# Reshaping a minibinder for an Enterococcus AraC effector-binding domain

The surface covered by this binder was mostly helical, with oily side chains flanked by lysines and a rim formed by a loop and the start of the chain. It belongs to an AraC effector-binding domain-containing protein from Enterococcus. The structures and binding effects described here were computed, not measured, and may be mistaken.

Target sequence: MNYKIEKKEAFGVIGYTQEITKIEKNENFYEISQFWSNLTEHNMNQLMSVADGTVQGILGVSNSNKNQQDSFNYMIGTNAQPQEINKEPWVHIQFPKSDWAVFECIGAISAGVTAIDETQPFEPNNLMKLKLQKSALWSDDSVAENTELSRVECYPLGDMEAKDYRCELWIPIKK

The starting 66-residue minibinder: MTMEEEIDLAYEESWKAAESFERTGDKELWKKSIRPQYDVLDKYKDDLTDESDIEFYEILKNALGL

In silico complex, binder last:
Amino acid sequence: MNYKIEKKEAFGVIGYTQEITKIEKNENFYEISQFWSNLTEHNMNQLMSVADGTVQGILGVSNSNKNQQDSFNYMIGTNAQPQEINKEPWVHIQFPKSDWAVFECIGAISAGVTAIDETQPFEPNNLMKLKLQKSALWSDDSVAENTELSRVECYPLGDMEAKDYRCELWIPIKK
Amino acid sequence: MTMEEEIDLAYEESWKAAESFERTGDKELWKKSIRPQYDVLDKYKDDLTDESDIEFYEILKNALGL
């Protein structure tokens, strides 16, 4: 099972955002897990009530802060139409039609570790496979990451502690 | 060494190679480092029954362009 290259139509994401402090570069699951835990059932219901149905689940979006090397902005959101954009406290990110590398991640997500790309959310063997798949992608001379766009984690609704739980990591690319 | 032991070692060496590739960006070293691990899995390809090991074999194969 390998990653696949997909062309995705333009889409928007709205959601709650939090600045996350970097610890040892790309390893800050405590702050991210607290962010997920602090969202109430009411917050999640409000967010899901405006979802447009193009993605079945909740999205984690990792936005670099170009002016701050010690942090990044993480969003917990859903896809939504532009008319939903101006509802506080939500922030909006628009993605253009783009090419994406899509990684399927299978396995239970441990409690408090949900940012697939920024943490080690899986049992060691599943994390190892994801890292190998990324290395295979980046060793291809015809592909580069599109650093103008953010990486997206797609968490389908379901039992995240199930051994067969399936989620996705979307990395924007240039061919 | 048993099949299971050889495959476990191939996982460990592949992990080290991926970590090195993240730091260095050295594509040729990456491919040289994973080729022996692929050869281990390919030796056992008709005996693999664990879905995780089969997936690992396919990842190595793809990384080498095979």

On the target, the site comprised the helical stretch from Pro124 to Ser139, the loop residues Asp140 and Asp141, and Met1 and Asn2. Three binder helices faced it. Each step tested replacements on the template, meaning the best design so far. Replaced residues always belong to the binder.

## Step 1: Lys27→Trp + Lys31→Tyr

In helix 2, Lys27 lay against target Ser139 and formed a salt bridge with Asp141, while Lys31 only grazed Ser139. With both replacements included, the binder was predicted to fall far short of the template. No reliable pose emerged, but neither aromatic side chain could have supplied the positive charge that paired with Asp141.

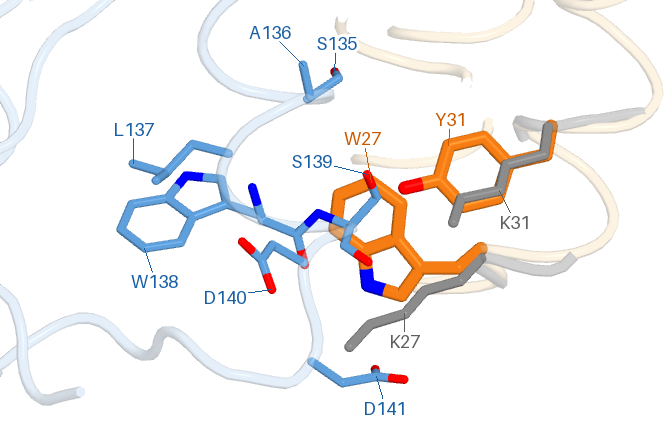
Lys27→Trp + Lys31→Tyr laid onto the earlier pose near target Ser139 and Asp141, with old side chains gray, new ones orange and target residues blue. Only one of the repeated predictions is pictured each time, with dashes for its possible hydrogen bonds; a bond that most other predictions lack is treated as absent in the text.

## Step 2: Glu19→Met + Phe21→His

In helix 1, Glu19 rested on target Lys131, and Phe21 on Ser135, Trp138 and Ser139. The predicted effect on binding was unfavorable, and the pose was uncertain. Histidine's smaller, more polar ring may have suited that patch less well, and methionine removed a negative charge beside a lysine.

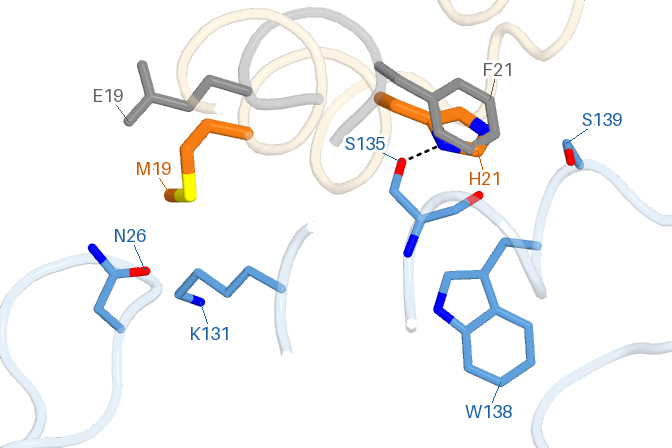
Glu19→Met + Phe21→His near target Lys131, Ser135, Trp138 and Ser139.

## Step 3: Phe21→Leu + Trp30→Phe

Phe21 covered the patch by target Trp138, and Trp30, in helix 2, touched Leu132 and Ser135. For this pair, the computed verdict was strongly unfavorable. Without a dependable pose, the cause stayed open, though leucine lacks the flat face of phenylalanine.

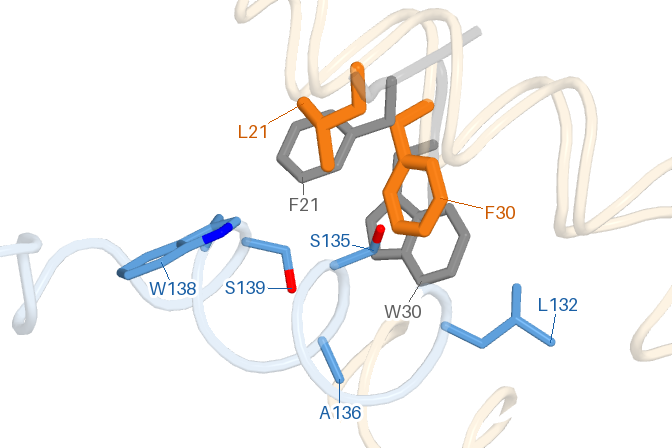
Phe21→Leu + Trp30→Phe beside target Leu132, Ser135 and Trp138.

## Step 4: Ser14→Phe + Ser52→Asn

Ser14, in helix 1, sat against target Leu132, and Ser52, in helix 3, hydrogen-bonded to Lys129. With these replacements, modelled binding appeared diminished. The binder could not be placed with confidence. A large ring may have crowded Leu132, or asparagine may have missed serine's hydrogen bond.

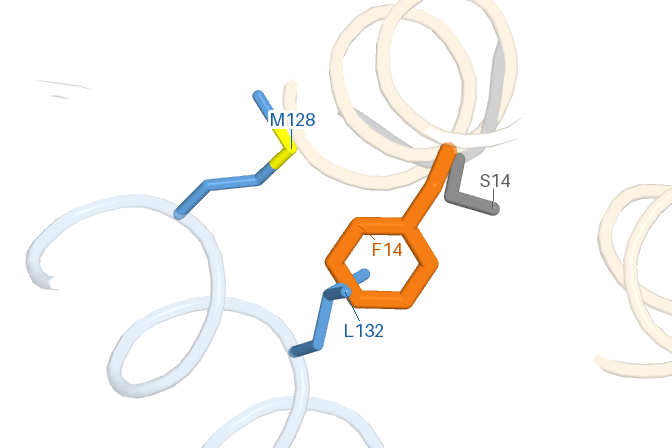
Ser14→Phe laid onto the earlier pose by target Met128 and Leu132.

## Step 5: Phe21→Val + Asn62→Gln

Phe21 bordered target Trp138, while Asn62, late in helix 3, met Asn2. Carrying this pair, the binder was expected to underperform the template badly. Its position was unresolved, but valine probably fell short of the surface the ring had covered.

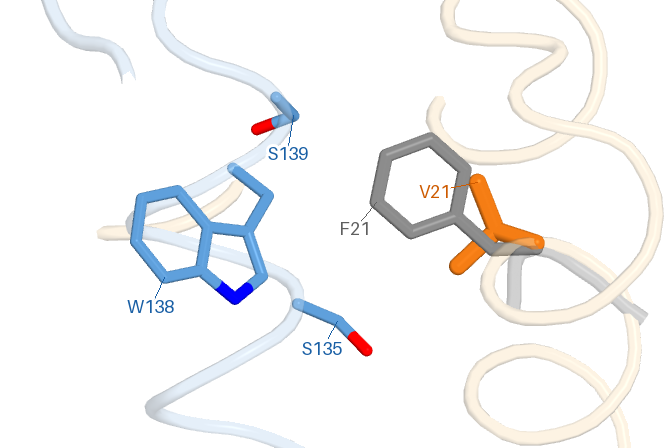
Phe21→Val laid onto the earlier pose by target Ser135, Trp138 and Ser139.

## Step 6: Lys27→Leu + Asn62→Lys

Lys27 paired with target Asp141, and Asn62 touched Asn2. The modelled effect was very unfavorable, with no trustworthy pose. As in step 1, the charge facing Asp141 was gone, although the replacement at position 62 could also have mattered.

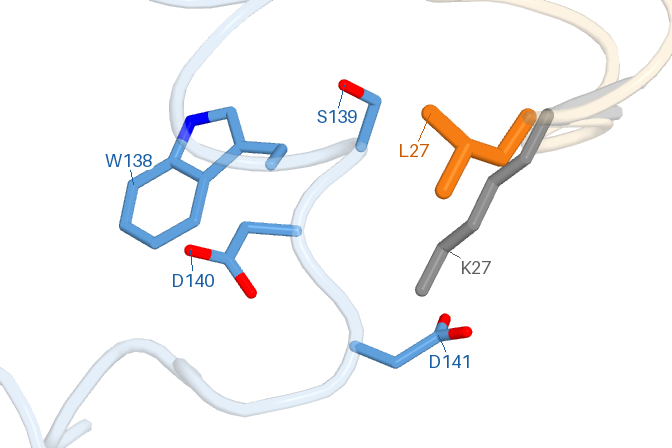
Lys27→Leu laid onto the earlier pose near target Ser139 and Asp141.

## Step 7: Glu19→Gln + Lys31→Ser

Glu19 leaned on target Lys131, and Lys31 brushed Ser139. The predicted verdict here was unfavorable, and the pose remained in doubt. Glutamine kept glutamate's shape without its charge, so weaker attraction to Lys131 was one possibility.

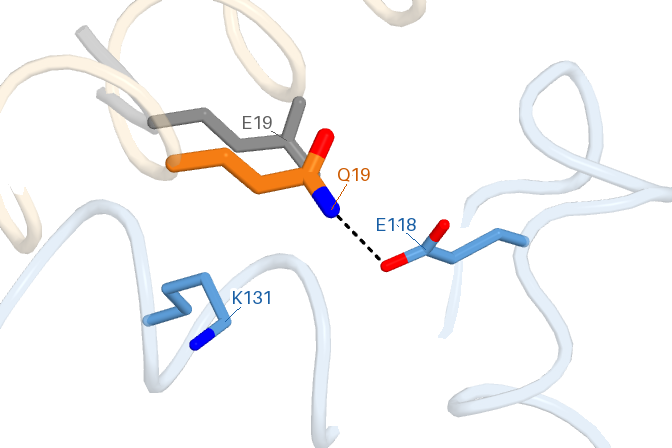
Glu19→Gln near target Glu118 and Lys131.

## Step 8: Glu22→Pro + Phe56→Trp

Glu22, in helix 1, formed a salt bridge with target Lys131, and Phe56, in helix 3, pressed on Leu132. In their replacements' presence, predicted binding appeared greatly diminished. No firm pose was found. Proline removed the charge and tends to disrupt helices, while tryptophan may have been too bulky.

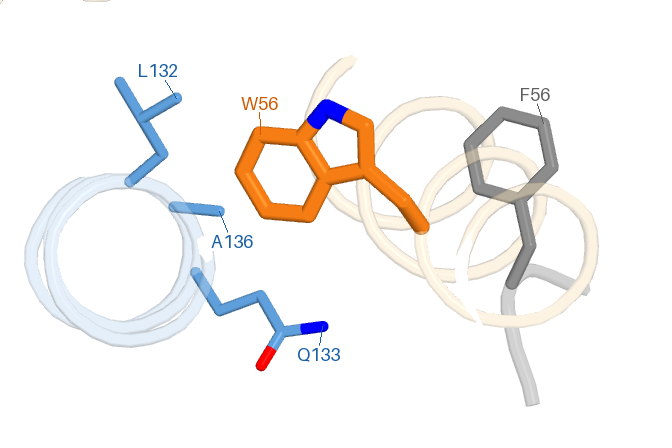
Phe56→Trp by target Leu132, Gln133 and Ala136.

## Step 9: Trp30→Phe + Glu55→Asp

Trp30 touched target Leu132 and Ser135. Glu55, in helix 3, lay against Met1 and formed a salt bridge with Lys129. With both side chains made smaller, the binder was predicted to outbind the template, and it became the new one.

Phe30 kept its predecessor's contacts and added Ser139. Asp55 retained the salt bridge and hydrogen-bonded to the Met1 backbone. Binder Ala18 also reached Leu132, and Glu58 gained a backbone hydrogen bond with Asn2. The smaller residues may have allowed a closer fit. Since Phe30 was also present in step 3, Leu21 became the likelier cause of that loss.

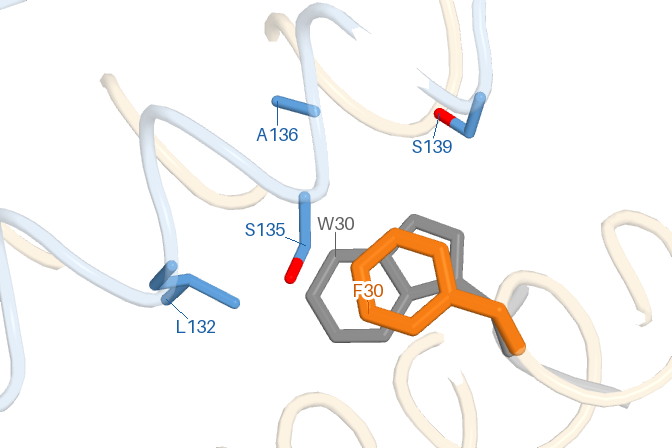
Trp30→Phe among target Leu132, Ser135, Ala136 and Ser139.

## Step 10: Ala18→Val + Ser33→Gly

Ala18, in helix 1, contacted target Lys131 and Leu132, whereas Ser33, in helix 2, had no lasting contact. The computed effect was favorable, and both replacements entered the template.

Val18 kept the same partners, and Gly33 stayed clear of the target. Binder Ser14 gained Met128 and Leu60 gained Leu132, while Asp55 stopped packing against Lys129. Valine plausibly filled the hydrophobic space better, though it was never tested alone.

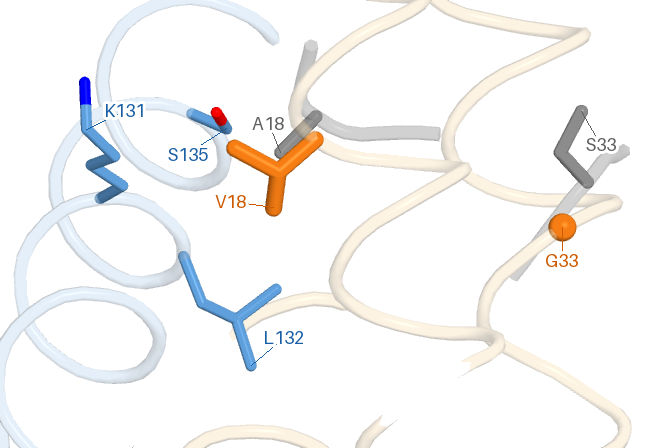
Ala18→Val + Ser33→Gly near target Lys131, Leu132 and Ser135.

## Step 11: Phe21→Ile + Ile59→Leu

Phe21 spanned target Ser135, Trp138 and Ser139, and Ile59, in helix 3, met Lys129, Leu132 and Gln133. The modelled verdict was heavily unfavorable.

Ile21 only skimmed Ser135, and Leu59 traded Leu132 for Asn2. Binder Glu58 lost its bond to Asn2, and Ala63 left Ala136. Both replacements were hydrophobic, so shape was the likely problem.

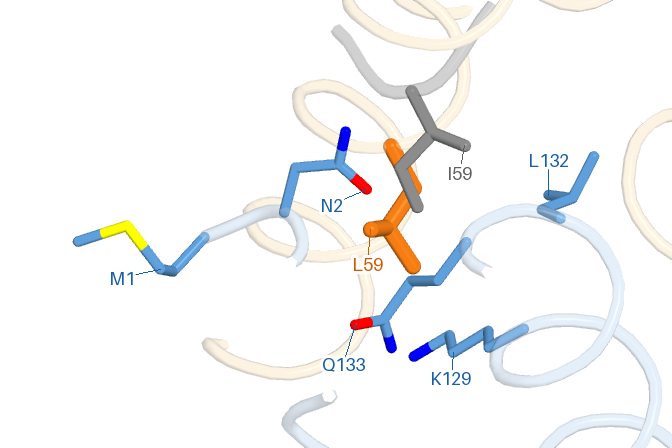
Ile59→Leu near target Asn2, Lys129, Leu132 and Gln133.

## Step 12: Ser52→Tyr + Asp55→Tyr

Ser52 hydrogen-bonded to target Lys129, while Asp55 formed a salt bridge with it and bonded to the Met1 backbone. With two tyrosines there, computed binding appeared sharply reduced.

Both rings lay against Lys129, and Tyr55 hydrogen-bonded to Met1 and Gln133. The salt bridge and serine's hydrogen bonds were gone, however, suggesting that packing was a poor substitute for polar partners around this lysine.

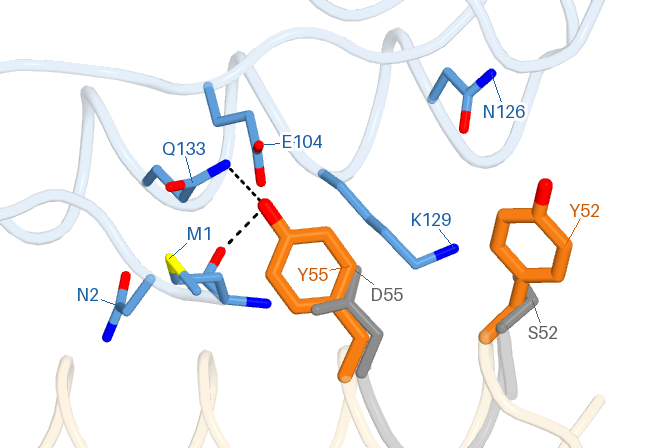
Ser52→Tyr + Asp55→Tyr around target Met1, Lys129 and Gln133.

## Step 13: Lys31→Ala + Asn62→Asp

Lys31 made glancing contact with target Ser139, and Asn62 rested on Asn2. With this pair included, the binder was predicted to trail the template by a wide margin.

Ala31 had no stable contact, and Asp62 still met Asn2. Binder Trp15 gained Lys131, but Phe30 lost Ser139, Glu58 its bond to Asn2, and Ala63 its contact with Ala136. Both replacements made the binder more negative, perhaps unhelpfully near the acidic loop.

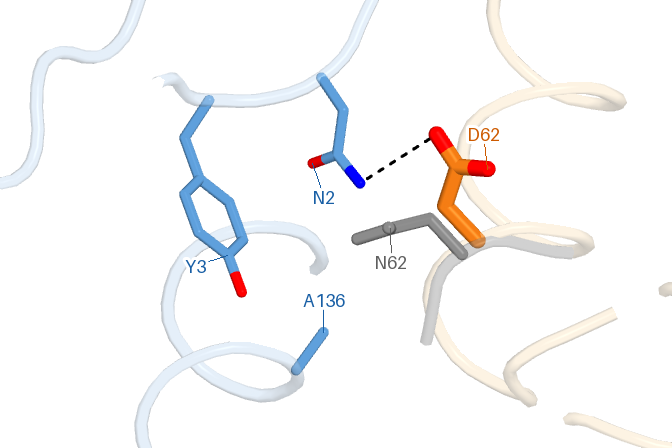
Asn62→Asp near target Asn2, Tyr3 and Ala136.

## Step 14: Glu22→Asp + Phe30→Met

Glu22 paired with target Lys131, and Phe30 covered Leu132, Ser135 and Ser139. The expected effect was strongly unfavorable.

Asp22 preserved the salt bridge, but Met30 touched only Leu132. Binder Phe21 lost Trp138 and Ser139, and Lys27 exchanged its Asp141 salt bridge for hydrogen bonds to Ser135 and Ser139. A rigid ring at position 30 may have supported this whole edge.

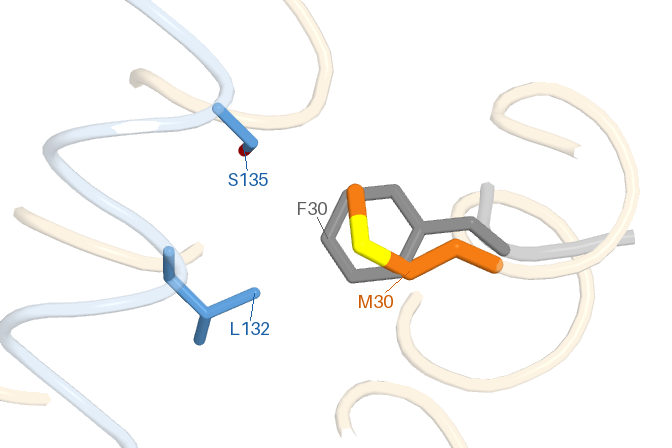
Phe30→Met by target Leu132 and Ser135, with the old binder laid onto the new pose.

## Step 15: Trp15→Phe + Phe21→Tyr

Trp15, in helix 1, lay on target Leu127 and Met128, and Phe21 on Ser135, Trp138 and Ser139. The predicted binding verdict was unfavorable.

Phe15 kept only Met128. Tyr21 hydrogen-bonded to the backbone of Trp138 and Ser139 but no longer packed against Trp138. The new bonds may not have repaid the cost of stripping water from the hydroxyl.

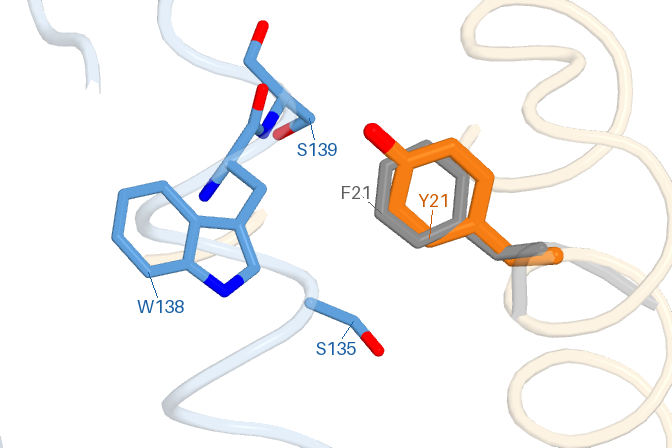
Phe21→Tyr beside target Ser135, Trp138 and Ser139.

## Step 16: Trp15→Gln + Ile34→Ser

Trp15 contacted target Leu127 and Met128, while Ile34, in helix 2, just reached Leu132. With these replacements, modelled binding appeared essentially unaffected, and the template was kept.

Gln15 retained Met128, Ser34 made no persistent contact, and binder Glu22 lost its salt bridge with Lys131. That bridge and the Leu127 contact thus seemed dispensable here, which made Tyr21 the likelier liability in step 15.

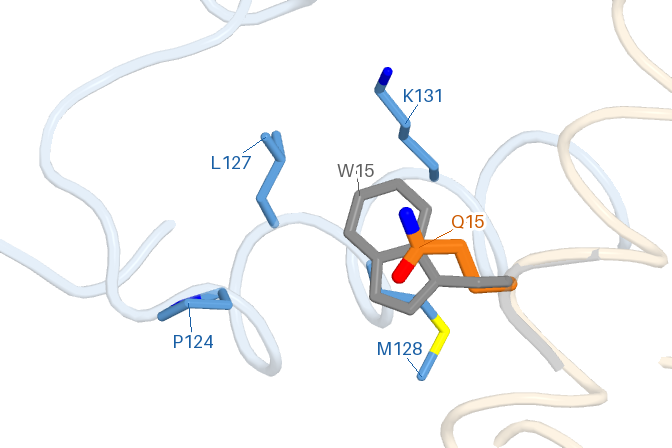
Trp15→Gln near target Leu127, Met128 and Lys131.

## Step 17: Pro36→Ala + Glu58→Ile

Pro36, in helix 2, had no regular target contact, and Glu58, in helix 3, shared a backbone hydrogen bond with target Asn2. Carrying both replacements, the binder was predicted to outbind the template, and they were adopted.

Ala36 remained away from the target, and Ile58 only brushed Met1. Binder Val18 gained Met128, Phe30 gained Ala136, and Tyr11 switched from packing against Asn125 to hydrogen-bonding with it. Ser14 lost Met128, and Ser52 its backbone bond with Lys129. The replaced residues' own contacts explained little, but removing proline may have steadied helix 2.

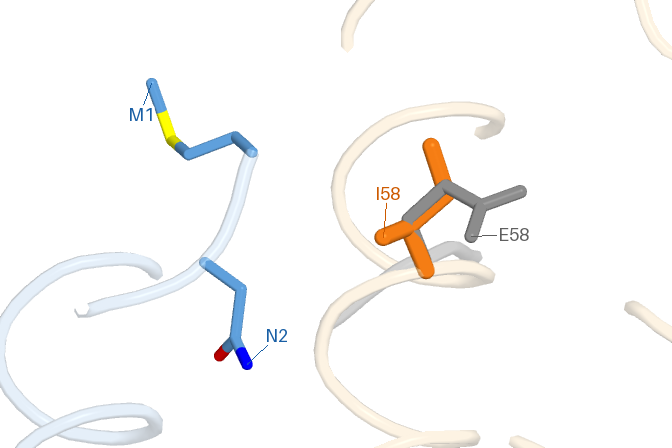
Glu58→Ile near target Met1 and Asn2.

## What this target wants from a binder

The best design came from step 17 and carried Ala18→Val + Trp30→Phe + Ser33→Gly + Pro36→Ala + Glu55→Asp + Glu58→Ile. It was predicted to bind far better than the start, with a confidently modelled interface.

Final sequence: MTMEEEIDLAYEESWKAVESFERTGDKELFKKGIRAQYDVLDKYKDDLTDESDIDFYIILKNALGL

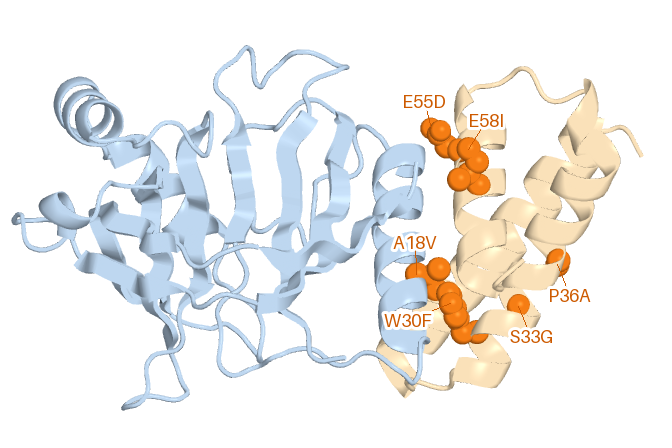
The whole final complex, with the target pale blue, the binder pale orange and side chains that differ from the start as orange spheres.

The predictions favored a fitted hydrophobic core around target Leu132, supplied by binder Val18, Phe30, Phe56, Ile59 and Leu60. They also favored phenylalanine at position 21, beside target Trp138: every variant with histidine, leucine, valine, isoleucine or tyrosine there fared worse, although each included another replacement.

Around that core, they favored matched polar partners: Lys27 for target Asp141, and a small Ser52 and acidic Asp55 for target Lys129. Binder Lys31 and Asn62 also looked worth keeping, while positions 15 and 34 seemed tolerant of polar residues.

The computed results argued against giving up the rings at 21 and 30, adding aromatic bulk at 14, 52, 55 or 56, removing the charge at 19 or 27, and putting proline into a helix. Because all replacements came in pairs, each single-position preference remains an inference.